# Mutating an antibody against a halobacterial output domain protein

The target was a halobacterial output domain-containing protein from Halorussus.

Target sequence: MSEKQQPPRSKSLLTHELEADQTPSEGVVAAVSAASESDPADIEPLAEAIDPDAVDALFADHYDGTPRGTGYVQFAYAGYDVVVSGDGLVSLLGDG

Starting antibody Fv, numbered sequentially along each chain: VH: QVQLLESGAELARPGASVKLSCKASGYIFKHFLLQWVRQRPGQGLEWIGAIFAESGRTRYSQKFKGKATLTADTSSSTASMQLSSLASEDSAVYYCARMDIGEDYWGQGTSVTVSS VL: DIQMTQSPSSLSASLGGKVTITCKANQDIGNLLAWYQHKPGKGPRLLIYYASNLGSGISSRFSGSGSGRDYSFSISNLEPEDAATYYCLQSANRISTFGGGTKLEIK

The two are predicted to dock like this:
């Protein structure tokens, strides 16, 4: 996690809404692809920055139907600060 | 600089519809969502809904389903809200906003008056 | 839609004092909660996001805390400019909800 959470100096560059059939990890790659105007194949693998299965699991529903995915996680990836939140948004922050 | 410029005040009769607009500048419109909020006289803030500018997908609070319709036109960087079947309780100031992580941007507000 | 109960609805406090306002959700909102200041004739102003983080350019006299369903917001060392109405806003589950607001008067 970046210590720059407090105080925030990064600007929001893009917010991606997760689609119904899109995992959080897939949404992160899609967001970075859009912001960098790069094909996903040309972007560093997400696994080098964070475990994609762990990110997806943090926001998976409980087996009893109650949401487990409230909250957010923030990490650096592909030159961006990435925030994935339980409201189904992936935000990219940058230095401007 | 990011700016949200809302359309001018509206005066309407009960049962009519109005369309409010919010023109964005200073950022890449399609990369963000816009939200709409109102405040009736003497009341608190009410969240109406949001629209994702590129996809056009919308979210509405339950209270405003069927009352508000949100659209966005990326070619003009303009979000719009149509309010239908106006009643006196819809008299309010209506804001558009871009609410980001750690910062937000608000329009100046549009007054809607529904006169009986 | 998630329901937010904000308390108190109004309060008065002296310059240099401290006030605390609370919001309670009817379900866990995972710290996806913000606090706003709203003055007549102006648009709302973001103070706190994600329950405890200061918004851009916001004084450290403002603070937030809480988790789960229960959240608190405080203003320390009150100044005349702090007279306003304050709202919490939850943004869990893609539908946002404002609390009912707290009108703060400075004596």

Every structure and binding outcome here was computed rather than measured.

## Mutant 1

The model said that heavy-chain Phe52→Leu with Arg59→Asn greatly weakened the interface. In the parent sequence, Phe52 rested against target Glu17 and Leu89, while Arg59 formed a salt bridge with that same glutamate. The mutant could not be placed reliably on the target. Losing the aromatic ring, the positive charge or both may have been responsible.

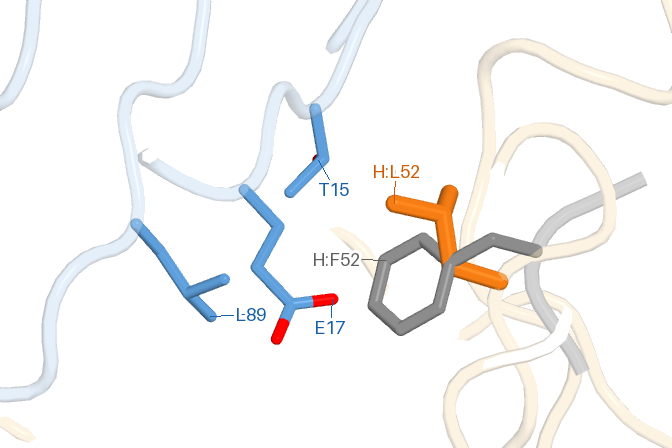
Heavy-chain Phe52→Leu, with the old side chain in gray, the new one in orange, and target Thr15, Glu17 and Leu89 in blue. Here and below, any dashes link polar atoms that lie close in one sampled model; some don't hold up in repeat predictions, and the text doesn't count them.

## Mutant 2

Heavy-chain Arg59→Tyr with light-chain Asn53→Arg fell far short of the parent sequence in predicted binding. Tyr59 lay against target Glu17 and hydrogen-bonded to it, but a neutral phenol cannot form a salt bridge. Light-chain Arg53 only grazed target Tyr72 and Gln74, and the antibody shifted position. The lost charge pair was a plausible cause, though neither mutation was tested alone.

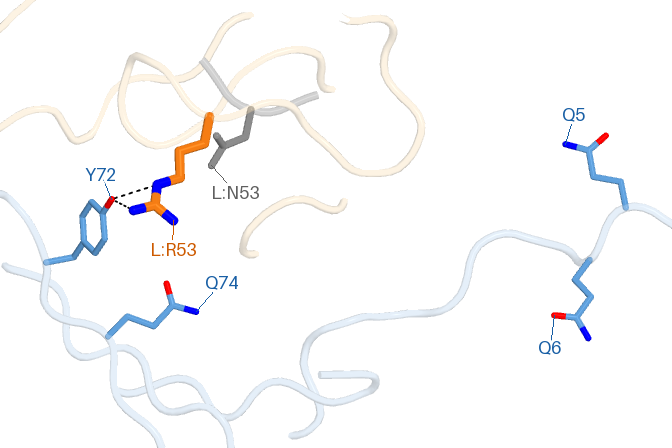
Light-chain Asn53→Arg with target Gln5, Gln6, Tyr72 and Gln74.

## Mutant 3

Under heavy-chain Phe52→Glu alone, predicted binding was much worse. The new glutamate hydrogen-bonded to the backbone of target Glu17, but also brought a negative charge close to that residue's own. The old contact with target Leu89 disappeared, and light-chain Tyr50 came away from target Val83. Repulsion and lost hydrophobic contact probably outweighed the new bond.

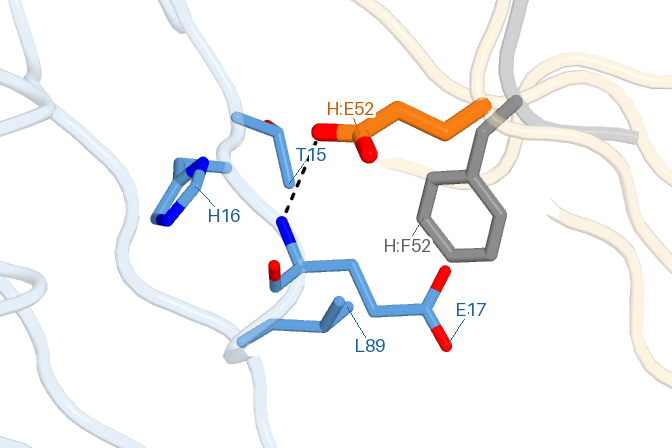
Heavy-chain Phe52→Glu with target Thr15, His16, Glu17 and Leu89.

## Mutant 4

Heavy-chain Lys30→Thr and Phe52→Tyr, with light-chain Asp28→Gln, seemed to enhance predicted affinity. Tyr52 kept a ring against target Glu17, traded target Leu89 for His16, and hydrogen-bonded to the target backbone at Thr15. Before and after, heavy-chain position 30 had no lasting contact and light-chain position 28 merely brushed target Thr70. That made the tyrosine the likeliest contributor, without proving it. All three mutations entered the parent sequence.

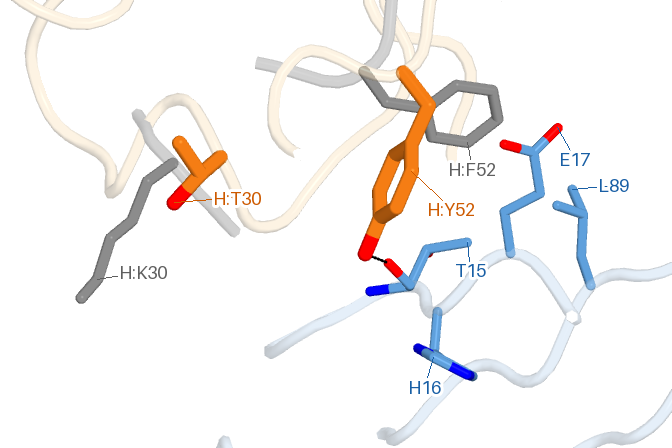
Heavy-chain Phe52→Tyr and Lys30→Thr with target Thr15, His16, Glu17 and Leu89.

## Mutant 5

According to the model, heavy-chain Phe32→Val with light-chain Gly30→His and Leu54→Gln severely weakened the interface. Phe32 had covered target Ser12, Leu13 and Leu14, a stretch of strand that valine was probably too short to span. Light-chain Gly30 had skimmed target Thr70 through Tyr72, and light-chain Leu54 had a backbone hydrogen bond to target Arg9. No dependable complex emerged to show what replaced these contacts.

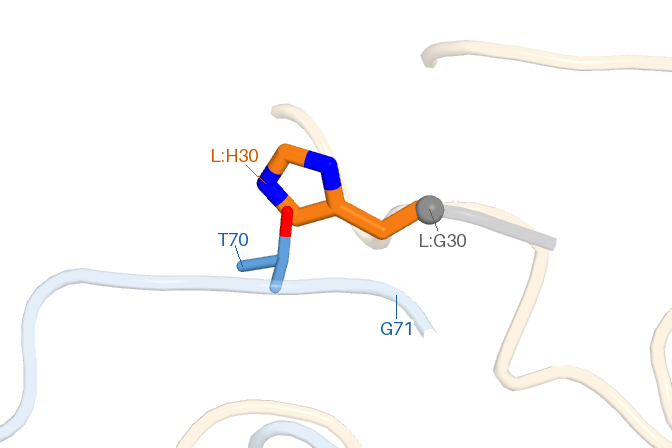
Light-chain Gly30→His, overlaid on the parent's pose, with target Thr70 and Gly71.

## Mutant 6

Heavy-chain Leu33→Tyr and Tyr52→Phe, with light-chain Gln28→Asp, were predicted to underperform the parent sequence by a wide margin. Returning to Phe52 removed the tyrosine hydroxyl, while Tyr33 put a large polar ring where leucine had met target Leu89. Crowding was possible, but the mutant's placement was too uncertain to tell.

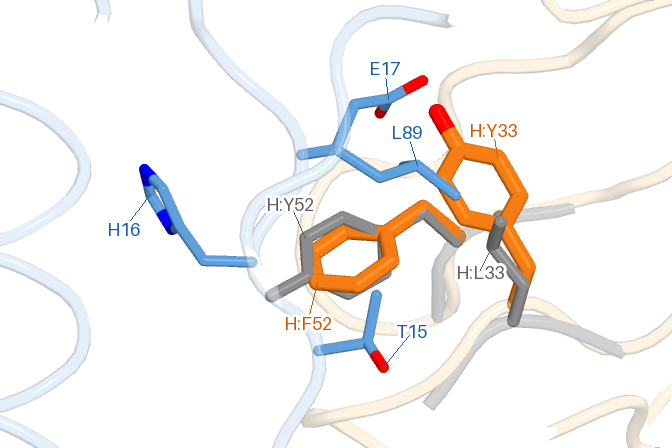
Heavy-chain Tyr52→Phe and Leu33→Tyr, overlaid on the parent's pose, with target Thr15, His16, Glu17 and Leu89.

## Mutant 7

With heavy-chain Leu33→Phe and light-chain Ala92→Leu, modelled binding was far worse. Phe33 touched target Thr15 and Glu17 as well as Leu89, whereas Leu92 lost alanine's faint contact with the target loops. The antibody moved, gaining some contacts but separating heavy-chain Arg59 from the target's Asp87 backbone and light-chain Leu32 from target Tyr72. The added bulk may have displaced a better fit.

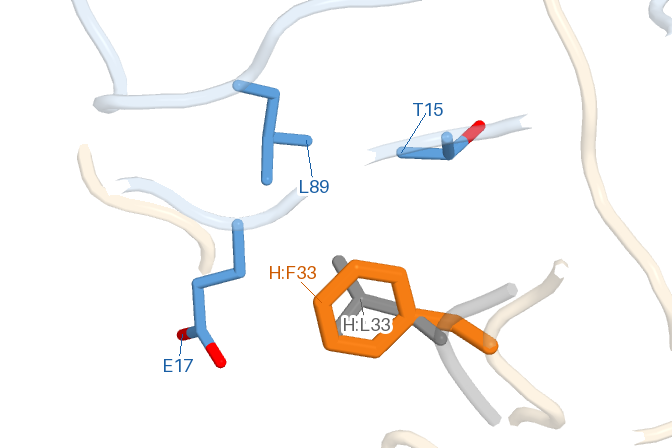
Heavy-chain Leu33→Phe with target Thr15, Glu17 and Leu89.

## Mutant 8

Heavy-chain Glu54→Lys appeared to raise computed affinity. The glutamate had no stable partner, and the lysine only just reached target Ala34. Elsewhere, heavy-chain Glu103 gained a hydrogen bond to the backbone of target Ser12. Local contacts explained little, though reversing the charge may have suited this acidic target. Lys54 was carried forward.

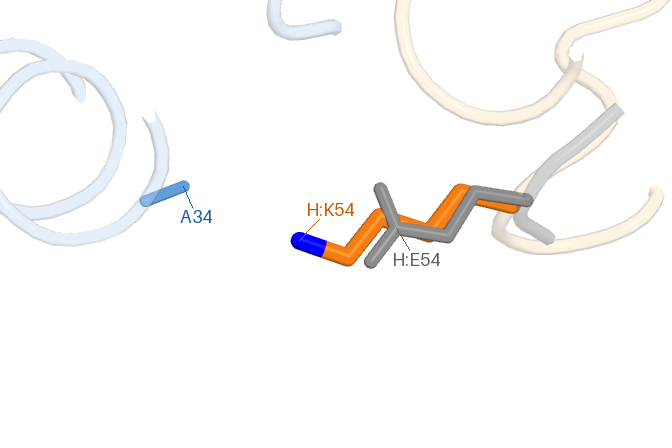
Heavy-chain Glu54→Lys with target Ala34.

## Mutant 9

The model indicated that heavy-chain Arg59→Gln with light-chain Ile29→Phe weakened the interface. Arg59 had held both target Glu17 and the backbone of target Asp87; the shorter, neutral glutamine held neither. Light-chain Phe29 stayed at the margin, near target Thr70. Heavy-chain Arg57 picked up a salt bridge with target Glu19, which apparently did not compensate.

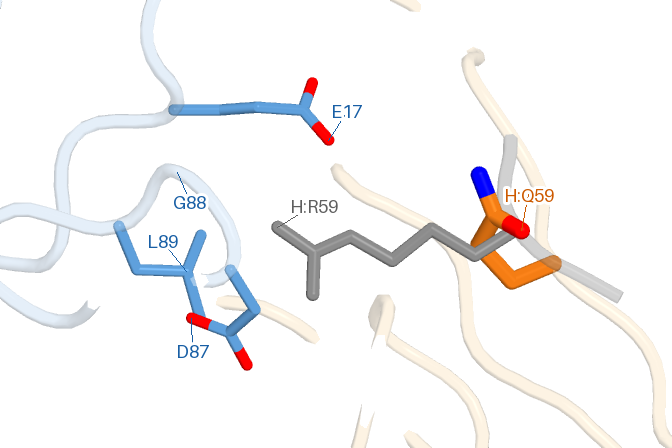
Heavy-chain Arg59→Gln with target Glu17, Asp87, Gly88 and Leu89.

## Mutant 10

Heavy-chain Glu103→Met with light-chain Ser91→Tyr and Arg94→Asn ranked far below the parent sequence in the predictions. Met103 gave up contact with target Lys11 and the bond to target Ser12. Asn94 lost arginine's salt bridge to target Glu17, and Tyr91, like serine, hardly engaged target Asp87. The mutant thus shed polar interactions on both chains, and either loss could have mattered.

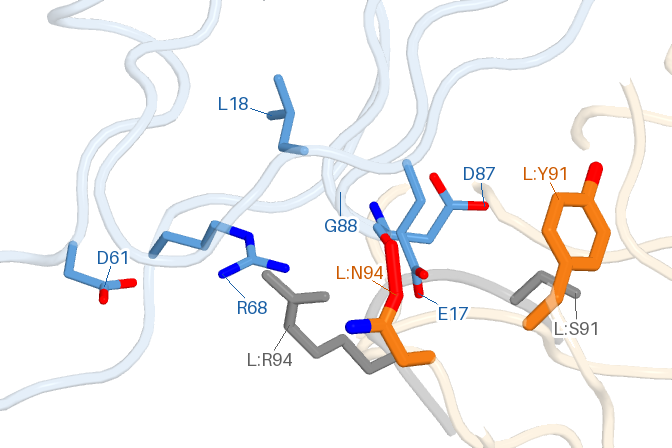
Light-chain Arg94→Asn and Ser91→Tyr with target residues including Glu17, Arg68 and Asp87.

## Mutant 11

Under heavy-chain Ile101→Lys plus light-chain Leu32→Asn and Ser56→Gln, expected binding was much poorer. Ile101 had nestled against target Val83 and Leu93, and Leu32 against target Gly71, Tyr72 and Ser85; Ser56 had no regular partner. The model found no convincing arrangement for the mutant. Burying charged or polar groups costs them their water, which probably made these poor replacements for hydrophobic contacts.

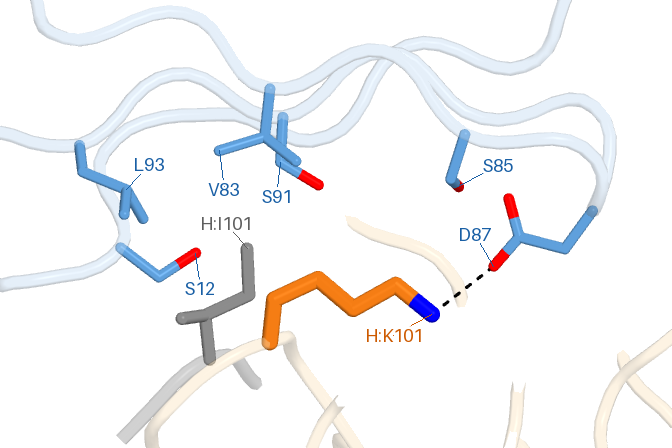
Heavy-chain Ile101→Lys with target residues including Val83, Ser91 and Leu93.

## Mutant 12

Heavy-chain Phe32→Ala and Arg59→Lys, with light-chain Ser52→Thr, seemed to diminish predicted affinity sharply. Ala32 no longer reached the target strand from Ser12 to Leu14. Lys59 kept the positive charge yet lost target Glu17 and Asp87, suggesting that arginine's broad guanidinium group mattered too. Light-chain position 52 stayed out of contact, so the heavy-chain losses were the likelier explanation.

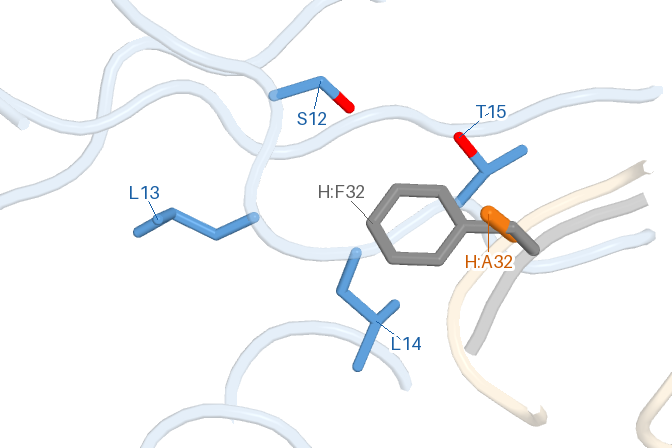
Heavy-chain Phe32→Ala with target Ser12, Leu13, Leu14 and Thr15.

## Mutant 13

In the model, heavy-chain Leu33→Ala with light-chain Asn93→Tyr weakened the interface. Tyr93 settled against target Pro67 and Thr70, engaging more than asparagine had, but Ala33 lost target Leu89. Heavy-chain Tyr52 now leaned on that leucine and left target Thr15 and His16, while heavy-chain Arg59 released the target's Asp87 backbone. Leu33 may therefore have helped position its neighbours.

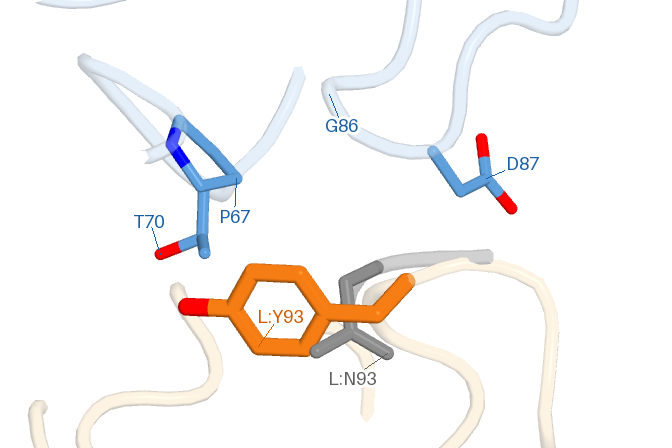
Light-chain Asn93→Tyr with target Pro67, Thr70, Gly86 and Asp87.

## Mutant 14

The light-chain set Gly30→Tyr, Ser91→Asp and Ala92→Ile trailed far behind the parent sequence in computed binding. The original residues were all small and only lightly touched the target around Thr70 and Asp87. Larger side chains may have crowded those loops, and Asp91 may have repelled target Asp87. Without a trustworthy bound structure, both ideas remained conjecture.

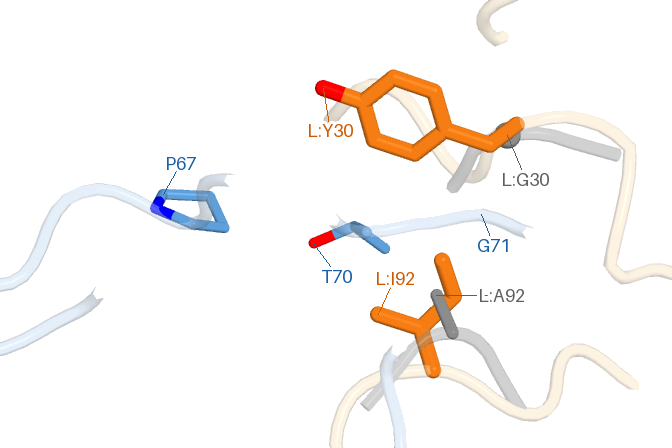
Light-chain Gly30→Tyr and Ala92→Ile, overlaid on the parent's pose, with target Pro67, Thr70 and Gly71.

## Mutant 15

With heavy-chain Leu34→Ile and light-chain Ser91→His, predicted binding was better. Ile34, like leucine, made no consistent target contact, and His91 grazed target Asp87 as serine had. Heavy-chain Tyr52 switched its hydrogen bond from the target's Thr15 backbone to His16, while heavy-chain Glu103 let go of target Lys11 and Ser12. These contacts did not clearly explain the gain. Both mutations joined the parent sequence.

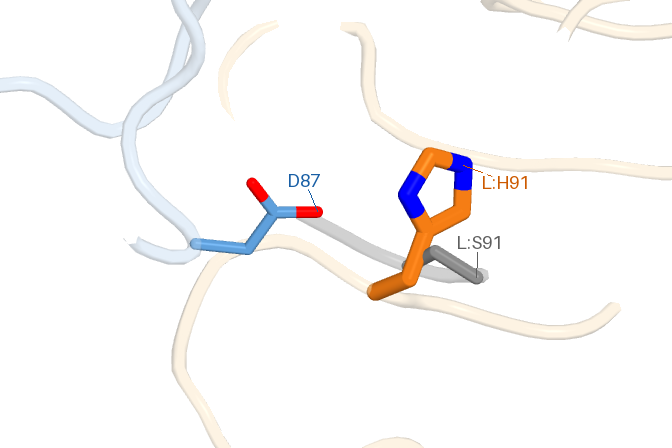
Light-chain Ser91→His with target Asp87.

## Mutant 16

Heavy-chain Thr30→Ala and Tyr52→Phe, with light-chain Gly30→Asn, appeared to lower modelled affinity. Lacking the hydroxyl, Phe52 lost target His16 and returned to target Leu89. Heavy-chain Ala30 stayed clear of the target, and light-chain Asn30 only skirted the target loop around Thr70. The antibody shifted, and heavy-chain Arg57 gained salt bridges, but it and Arg59 lost their bonds to the target backbone. This fitted a preference for Tyr52 without isolating it.

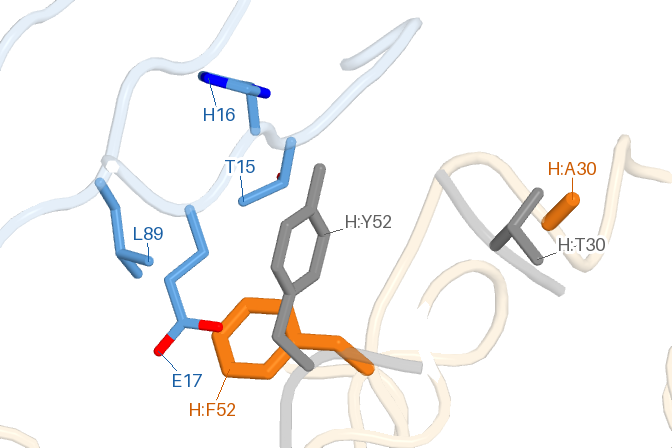
Heavy-chain Tyr52→Phe and Thr30→Ala with target Thr15, His16, Glu17 and Leu89.

## Mutant 17

The model said that light-chain Ala92→Gln alone weakened the interface. Where alanine had made only glancing contact, glutamine pressed against target Thr70 and formed a backbone-to-backbone hydrogen bond with target Asp87. However, heavy-chain Arg57 and Arg59 lost their bonds to the backbones of target Leu18 and Asp87. The local gain apparently came at the expense of better interactions nearby.

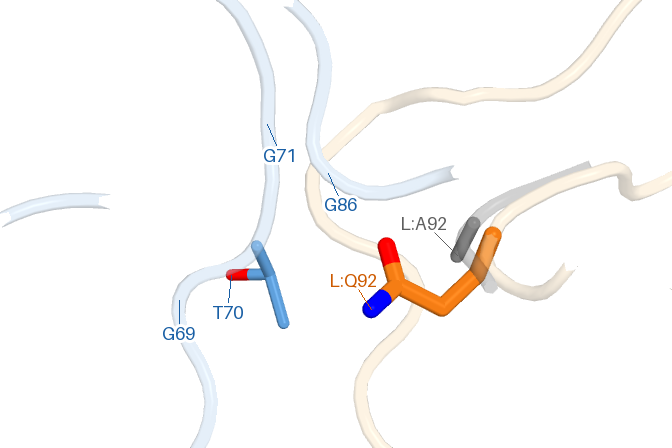
Light-chain Ala92→Gln with target Gly69, Thr70, Gly71 and Gly86.

## The resulting antibody

Mutant 15 was the best design, with predicted binding far better than at the start. It carried heavy-chain Lys30→Thr, Leu34→Ile, Phe52→Tyr and Glu54→Lys, plus light-chain Asp28→Gln and Ser91→His, and its interface was modelled with confidence.

Final sequence: VH: QVQLLESGAELARPGASVKLSCKASGYIFTHFLIQWVRQRPGQGLEWIGAIYAKSGRTRYSQKFKGKATLTADTSSSTASMQLSSLASEDSAVYYCARMDIGEDYWGQGTSVTVSS VL: DIQMTQSPSSLSASLGGKVTITCKANQQIGNLLAWYQHKPGKGPRLLIYYASNLGSGISSRFSGSGSGRDYSFSISNLEPEDAATYYCLQHANRISTFGGGTKLEIK

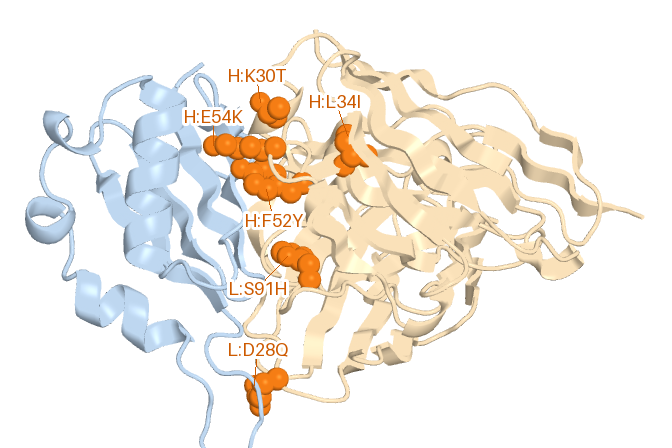
The final complex, with the target in pale blue, the antibody in pale orange and the mutated side chains as orange spheres.

## What this target wanted from a binder

The predictions favored hydrophobic cover for the target's strands. Heavy-chain Phe32 spanned target Ser12 to Leu14, while heavy-chain His31 paired backbones with target Thr15. Aliphatic heavy-chain Leu33 met target Leu89, and heavy-chain Ile101 met target Val83 and Leu93. Light-chain Leu32 and Tyr50 both lay against target Tyr72.

Around target Glu17, they favored arginines at heavy-chain positions 57 and 59 and light-chain position 94, along with a hydrogen-bonding aromatic, tyrosine, at heavy-chain position 52. Lysine in place of glutamate at heavy-chain position 54 was the only gain traced to a single mutation.

The predictions argued against an acid at heavy-chain position 52 and against enlarging light-chain Ala92. Less certainly, because the mutations came in groups, they disfavored shrinking heavy-chain Phe32, resizing heavy-chain Leu33, enlarging light-chain Gly30, replacing the salt-bridging arginines and making hydrophobic contacts polar. Overall, they favored keeping the strand contacts and the arginine network together over adding a new contact that disturbed them.